# Antibody edits against a DUF1642 protein

The target is a DUF1642 domain-containing protein from the Terrabacteria group.

Target sequence: MRSKKEKLYTVEIPNPNDKYCMNALKRLPSGKIQLVLLHRSNTRYFKNEEYQLTESEIKQDFEWAWQFAKPVEEK

Starting antibody Fv, numbered sequentially along each chain: VH: QVQLVQSGAEVKKPGASVKVSCKASGYTFTDLIIHWVRQAPGQGLEWMGETDIKFDYITYNEKFKGKATMTRDTSTSTAYMELSSLRSEDTAVYYCTIENRYILDSRYWGQGTLVTVSS VL: DIVMTQTPLSLSVTPGQPASISCRSSQSVVNSGGYTYLEWYLQKPGQSPKLLIYKVSNRASGVPDRFSGSGSGTDFTLKISRVEAEDVGVYYCFQETYNPPTFGQGTKLEIK

Predicted starting complex, target first:
């Protein structure tokens, strides 16, 4: 018996130094998680799977950022 | 239950302004991206701009810069679009539509607000 | 701006028969990350538009499986395998890969 949808989260952190930018966690093709700076004009990023991360992916190197994680839900 | 309720129809004279409201419920307001779309009578749909509520960041379609001003009030969960210097070609139904950045396939539309500009 | 061109602009279909609507973009609507934010909407008479398909081929919640989307690059298709009376309205494709997001001009579907 195999089933699963692993729960996914988006991590978005306001940038206190520039209100037009934010920090987000992104999965790289290698599988490593990177903190990236995005301009807010990139309004479609939240639809990209590379910004939808598992709890374990986030906590690997970015446990401090878990407090900003918001679950991604499907209907 | 997700719901978008827009302000009622308006009749305006050329040169006036109008402010259309869009009250959202059923989602956390700060999770929303709110878009404005217009539809002139008998015509298709045209994207006017959007507000990222969480970051208070607005992206306008260049066509509507200077014509439209988009704002939001988080205390009342309401987005606004003000149209200035109205002309007869601004006659249209104006829709607000949302998506929730954390809920896939979460697009909902308001009922539309008819703005009629006539002399 | 990216122009989205729908064909046909009007379609009259016998109930139970298939329908197909084409949407062509004036330039690629695939971004550098390989994502295509191409949607299909139905606006039934007297109603607000309603999402049918997102990201080219994903059906929105509650949309019957007789609706399917396909395509890539610049050419996209919405198919209805068996048209029903409730499918009457105007269908729009919509790209939001690049700003400004743009709609096609619409395809009116009627029952013959």
């Amino acid at each position: 018996m195999r089933s699963k949808k692993e729960k996914l989260y988006t991590v978005e952190i306001p940038n206190p130094n520039d209100k037009y930018c934010m920090n987000a966690l992104k999965r790289l093709p290698s599988g490593k998680i990177q903190l990236v700076l995005l301009h807010r004009s990139n309004t479609r990023y939240f639809k990209n799977e590379e910004y939808q991360l598992t709890e374990s992916e986030i906590k690997q190197d970015f446990e401090w950022a878990w407090q900003f994680a918001k679950p991604v839900e499907e209907k | 239950q997700v719901q978008l309720v827009q302000s009622g129809a308006e009749v305006k004279k050329p040169g006036a302004s109008v402010k259309v409201s869009c009250k959202a419920s059923g989602y956390t307001f700060t999770d929303l991206i709110i878009h404005w779309v217009r539809q002139a009578p008998g015509q298709g749909l045209e994207w006017m701009g959007e507000t990222d509520i969480k970051f208070d960041y607005i992206t306008y379609n260049e066509k509507f810069k200077g014509k439209a001003t988009m704002t939001r009030d988080t205390s009342t969960s309401t987005a606004y679009m003000e149209l200035s210097s109205l002309r007869s070609e601004d006659t249209a139904v104006y829709y607000c539509t949302i998506e929730n950045r954390y809920i896939l396939d979460s697009r909902y539309w308001g009922q539309g607000t008819l703005v009629t500009v006539s002399s | 701006d990216i122009v989205m061109t729908q064909t046909p602009l009007s379609l009259s279909v016998t109930p139970g028969q298939p329908a197909s609507i084409s949407c062509r973009s004036s330039q690629s609507v695939v971004n550098s990350g390989g994502y295509t934010y191409l949607e299909w909407y139905l606006q039934k008479p007297g109603q607000s538009p309603k999402l049918l398909i997102y990201k080219v081929s994903n059906r929105a919640s509650g949309v019957p499986d007789r609706f399917s989307g396909s395509g890539s690059g610049t050419d996209f298709t919405l198919k209805i395998s068996r048209v029903e009376a409730e499918d009457v309205g105007v269908y729009y494709c919509f790209q939001e890969t690049y700003n400004p997001p743009t709609f096609g001009q619409g395809t009116k579907l009627e029952i013959k």

The structures here are computed rather than measured, so every effect on binding is a prediction.

## CDR-H3 and the target's tail

We begin with VH Y102→W and VH L104→T together. Y102 hydrogen-bonds to target E12 and rests against target K70, L104 lies against target V72 and E74, and both pair their backbones with target E73. The modelled interface deteriorates sharply, and we keep the starting sequence as the parent. The variant has no reliable pose, so we cannot inspect new contacts or divide the blame.

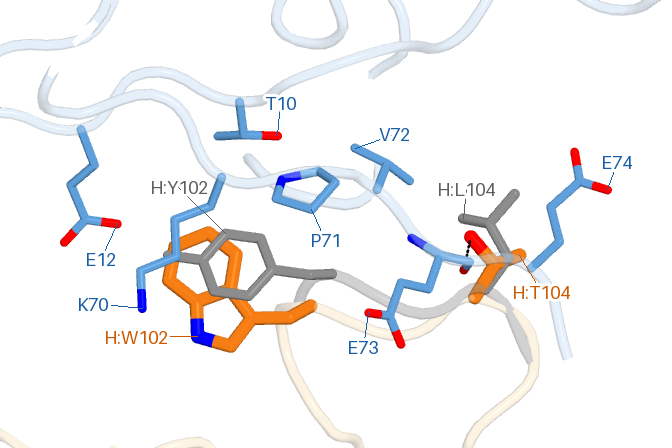
VH Y102→W and L104→T near target E12, K70 and V72–E74, with old side chains gray, new ones orange and target residues blue. Dashes in these pictures mark polar contacts in a single prediction; the text goes by what most predictions agree on, which may be fewer bonds.

## CDR-H1 and CDR-H2

Next comes VH D31→S, in CDR-H1, where the aspartate forms a salt bridge with target K70. Predicted binding is about the same, and the parent sequence stays. Serine makes no lasting contact, which suggests that the bridge contributes little.

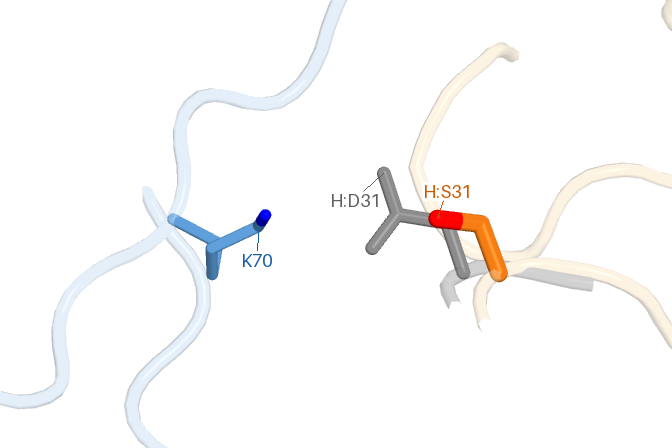
VH D31→S beside target K70.

In CDR-H2, VH Y57 nestles among target Y20, H39, R40 and S41. With Y57→H, we get a poorer predicted binder and set it aside. No dependable pose emerges, but the smaller, more polar ring may cover this patch less well.

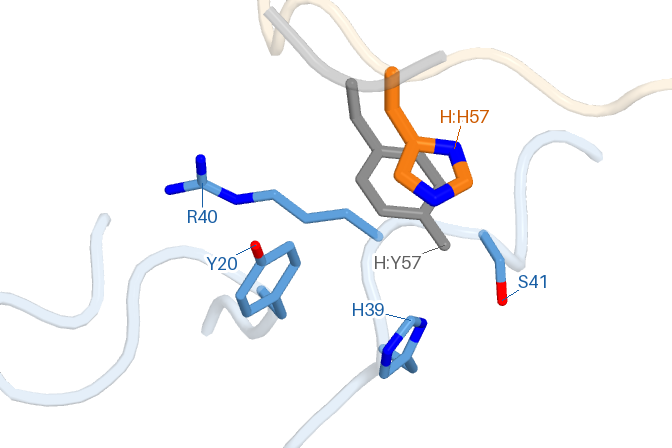
VH Y57→H with target Y20, H39, R40 and S41.

At that same position we now try VH Y57→W, along with VL Y35→P in CDR-L1. VL Y35 leans on target N48 and hydrogen-bonds to target E50 and the backbone of E49. The modelled interface improves, and this variant becomes the parent sequence.

VH W57 contacts target Y20, C21, M22 and R40 and hydrogen-bonds to the backbone of K19. VL P35 sits against target N48 and E49 without the old hydrogen bonds. A broad ring plausibly suits the patch around W57, consistent with the histidine result, but either edit could supply the gain.

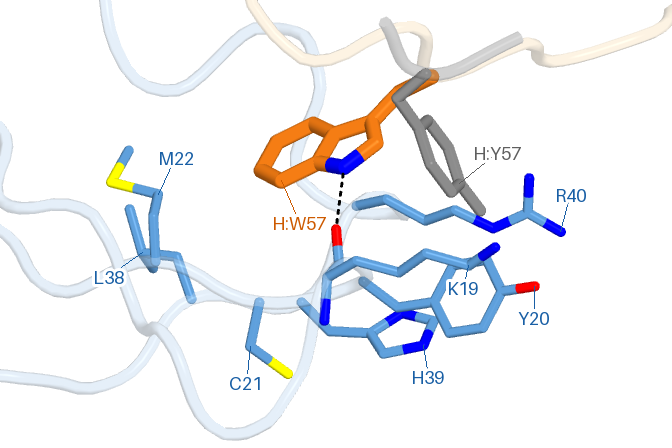
VH Y57→W with target K19–M22 and L38–R40.

## CDR-H3 at target V72 and E74

Now we take VH L104→T alone, replacing the leucine that lies against target V72 and E74. The prediction hardly moves, so the parent sequence is unchanged. Threonine loses the side-chain packing but keeps the backbone hydrogen bond to target E73, which may be what matters here. This also points toward VH Y102→W as the trouble in our opening variant, although the parent was different then.

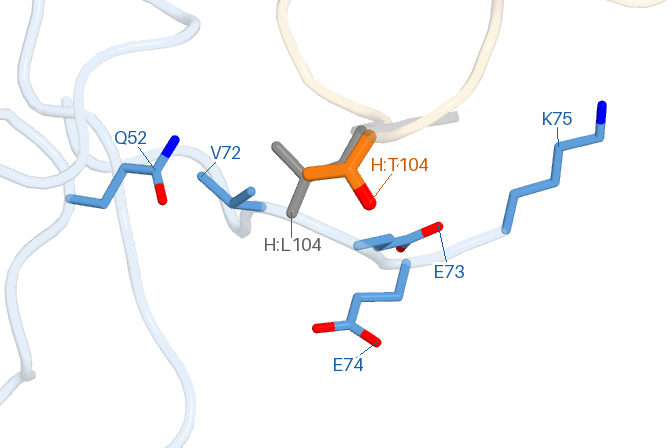
VH L104→T beside target V72–K75.

## Around the target's short helix

In CDR-L1, we combine VL G33→D with VL Y37→F. The backbone of G33 hydrogen-bonds to target N48, while Y37 rests on target K47 and hydrogen-bonds to the backbones of K47 and N48. The result is a better predicted binder, and we carry both edits forward.

VL D33 forms a salt bridge with target K26, though it also approaches the like-charged E50. VL F37 lies against target R44 and K47, whose long carbon chains can accommodate a nonpolar ring. Either change might help, and this variant cannot separate them.

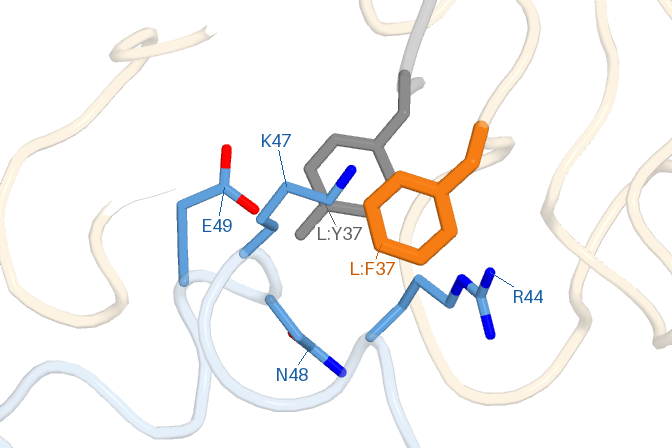
VL Y37→F with target R44, K47, N48 and E49.

What about VH D105→F? This CDR-H3 aspartate hydrogen-bonds through its backbone to target K75. The modelled interface improves with this single edit, giving us a new parent sequence.

F105 settles against target K47 and E74, while its neighbours shift: VH L104 gains contact with target F46 and E73, and VH S106 with target K75. The ring probably helps by covering the nonpolar parts of the lysine and glutamate side chains. Removing a negative charge near target E74 may help too.

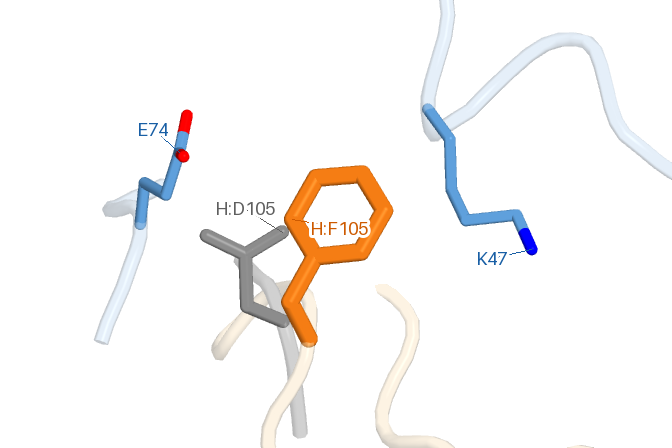
VH D105→F with target K47 and E74.

We then pair VH F105→E with VL F37→Y. Both phenylalanines touch target K47, with F105 also reaching E74 and F37 reaching R44. This is a poorer predicted binder, so both stay in the parent sequence.

VH E105 only grazes target K75, and the contacts recently gained by VH L104 and S106 disappear. VL Y37 keeps the ring's packing and adds a hydrogen bond to the backbone of target R44. Losing the ring at VH 105 is the likelier cause, though the tyrosine may contribute.

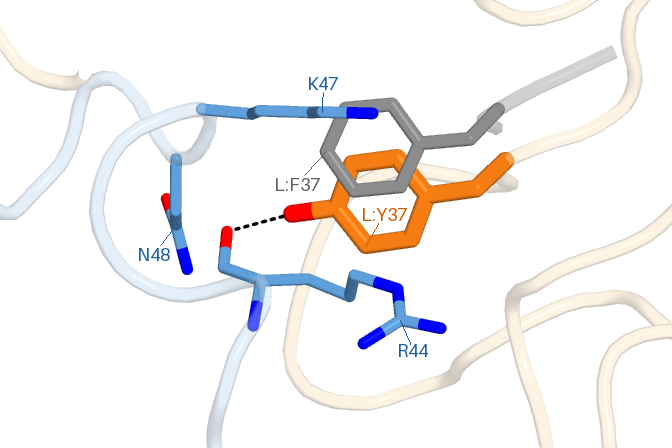
VL F37→Y with target R44, K47 and N48.

## The VL loops and nearby glutamates

Over in CDR-L2, we try VL N58→Y, at a residue that just brushes target E74. Predicted binding holds level, and we leave the edit behind. Tyrosine makes equally little contact, so this position seems too peripheral for extra bulk to matter.

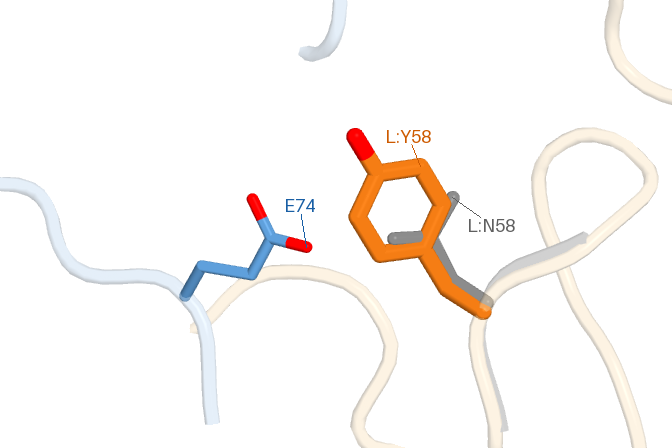
VL N58→Y near target E74.

Back in CDR-L1, VL P35→K replaces a proline resting on target N48. Again the modelled interface is essentially unchanged, and we keep the parent sequence. Lysine retains that contact and adds salt bridges to target E49 and E50. Why no gain? Perhaps the charges are almost as well satisfied by water, and holding a flexible lysine in place has a cost.

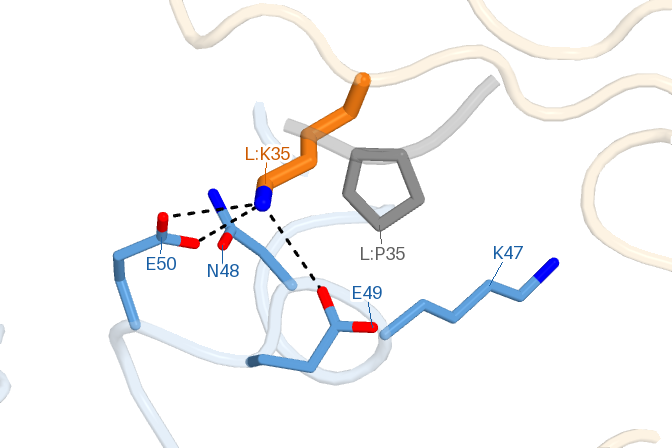
VL P35→K with target K47–E50.

Now consider VH F105→D with VL D33→Y. In the parent sequence, F105 lies against target K47 and E74, and the backbone of D33 hydrogen-bonds to target N48. The variant is a much poorer predicted binder and is dropped.

VH D105 touches target K75 instead, and VL Y33 merely skims target N48 and E50. We have already seen phenylalanine outperform aspartate at VH 105, so that reversal probably explains part of the loss. The share due to VL Y33 is unknown.

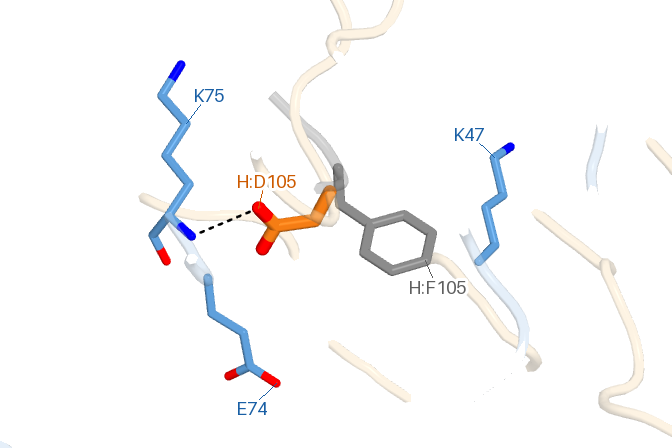
VH F105→D with target K47, E74 and K75.

## CDR-H3 at target E12

Here we make VH R101→Y and VH Y102→L. R101 forms a salt bridge with target E12, hydrogen-bonds to Y45 and leans on F46. Y102 also hydrogen-bonds to target E12, alongside its contacts with K70 and the backbone of E73. The modelled interface deteriorates badly, and the parent sequence stands. No trustworthy pose remains, but removing both the charge and the hydroxyl that engage target E12 is a plausible cause.

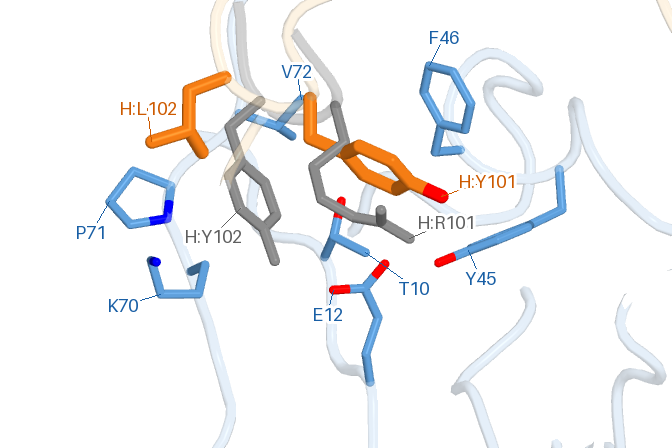
VH R101→Y and Y102→L, laid onto the parent's pose, with target E12, Y45, F46 and K70.

Another pairing is VH R101→N with VH L104→E. R101 has the contacts we just saw, while L104 now touches target F46, V72 and E73 and pairs its backbone with E73 and K75. Predicted binding is far poorer, so neither edit is kept.

Again we have no reliable pose. Asparagine lacks arginine's reach and charge, and glutamate would put a negative charge in a partly nonpolar site near target E73. Either could account for the result.

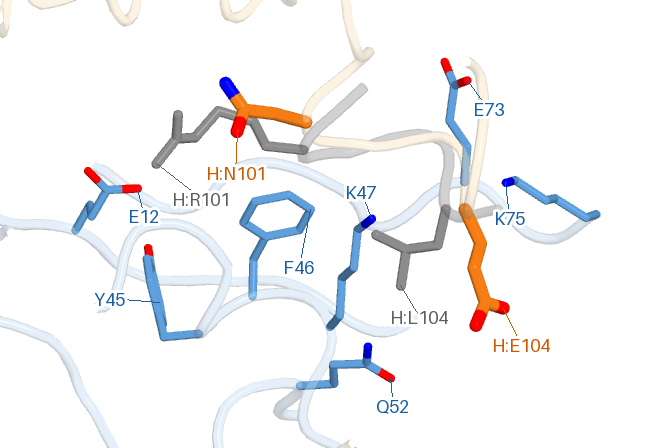
VH R101→N and L104→E with target E12, Y45, F46, E73 and K75.

VH Y102→F removes only the hydroxyl from the tyrosine that engages target E12 and K70. The modelled interface deteriorates, and tyrosine stays.

F102 still contacts target K70 and the backbone of E73, but no longer engages E12, and VH R101 loses its hydrogen bond to target Y45. The hydroxyl therefore appears to matter. That fits the losses in the variants carrying tryptophan or leucine here, since neither has one.

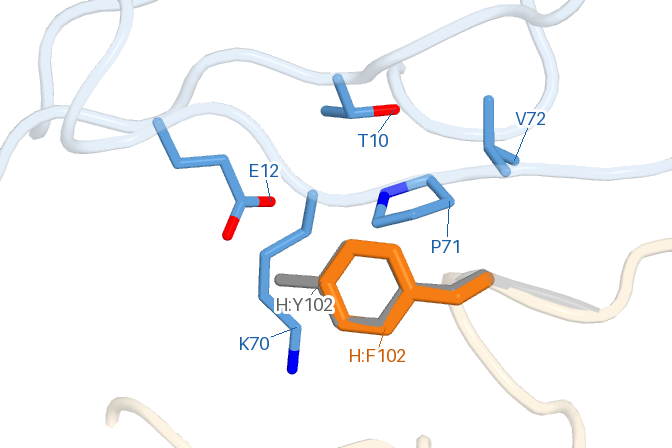
VH Y102→F with target T10, E12 and K70–V72.

## Around target R40, E74 and K75

We turn to VH I58→Y in CDR-H2, together with VL Y54→N in the framework. I58 has only a glancing contact with target R40, whereas Y54 rests against target E74 and hydrogen-bonds to it. Predicted binding shows no clear change, and we stay with the parent sequence.

VH Y58 remains marginal, and VL N54 has no persistent contact. The tyrosine's hold on target E74 looks dispensable, though small gains elsewhere could mask a cost.

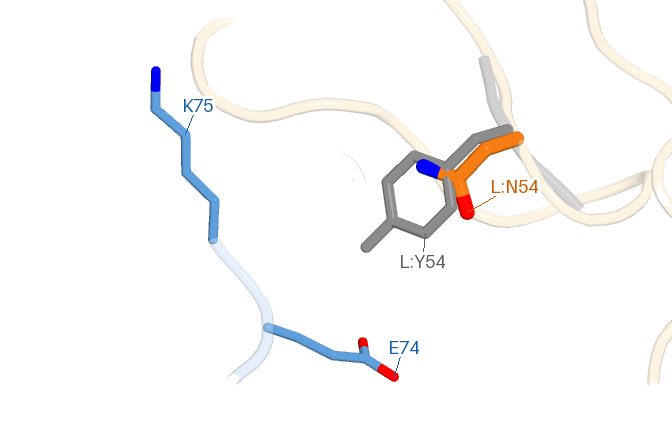
VL Y54→N near target E74 and K75.

Then we combine VH I103→W in CDR-H3 with VL K55→H in CDR-L2. I103 lies against target K75, and K55 forms salt bridges with target E49 and E74. The modelled interface deteriorates steeply, and the variant is discarded.

VH W103 touches target E73 as well as K75, but VL H55 only brushes target K47, and VL Y54 loses hold of E74. Histidine is shorter than lysine and mostly uncharged, so the lost bridges are a likely cause. The bulky tryptophan could also disturb CDR-H3.

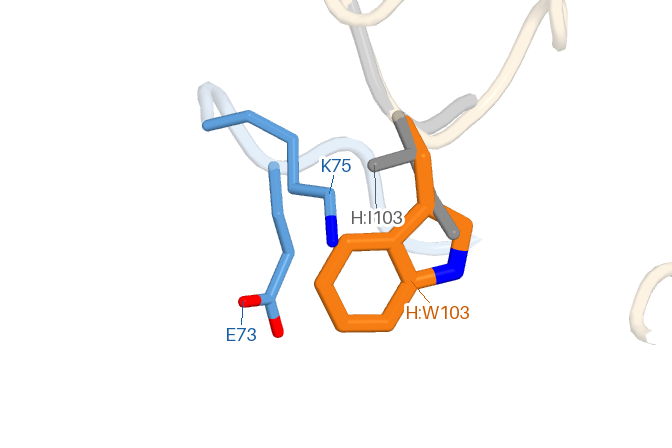
VH I103→W with target E73 and K75.

## What this target wants

The best design carries VH Y57→W and D105→F with VL G33→D, Y35→P and Y37→F. It is a far better predicted binder than the start, with a confidently modelled interface.

Its sequence is: VH: QVQLVQSGAEVKKPGASVKVSCKASGYTFTDLIIHWVRQAPGQGLEWMGETDIKFDWITYNEKFKGKATMTRDTSTSTAYMELSSLRSEDTAVYYCTIENRYILFSRYWGQGTLVTVSS VL: DIVMTQTPLSLSVTPGQPASISCRSSQSVVNSDGPTFLEWYLQKPGQSPKLLIYKVSNRASGVPDRFSGSGSGTDFTLKISRVEAEDVGVYYCFQETYNPPTFGQGTKLEIK

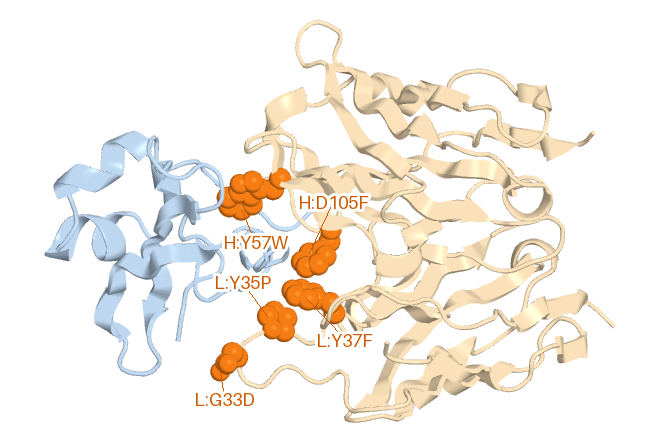
The whole final complex, with the target pale blue, the binder pale orange and side chains that differ from the start as orange spheres.

The predictions favor a CDR-H3 that pairs its backbone with the target's tail and engages target E12 through a tyrosine hydroxyl at VH 102 and, probably, an arginine at VH 101. They also favor phenylalanine at VH 105, against target K47 and E74.

With less certainty, because these edits came in pairs, they favor tryptophan at VH 57 over target Y20–M22, phenylalanine at VL 37 against target R44 and K47, aspartate at VL 33, and a retained lysine at VL 55 between target E49 and E74. VH E50, VH E99 and VL E96 supply acidic partners for target R44 or K47, but no variant tests them.

The predictions argue against acidic side chains at VH 105, histidine at VH 57, and stripping away the partners of target E12. VH 31 and VL 58 tolerate the edits tried, as does VH 104 with threonine. Extra salt bridges from VL 35 bring no predicted gain, so on this heavily charged surface, a new charge pair is not automatically an improvement.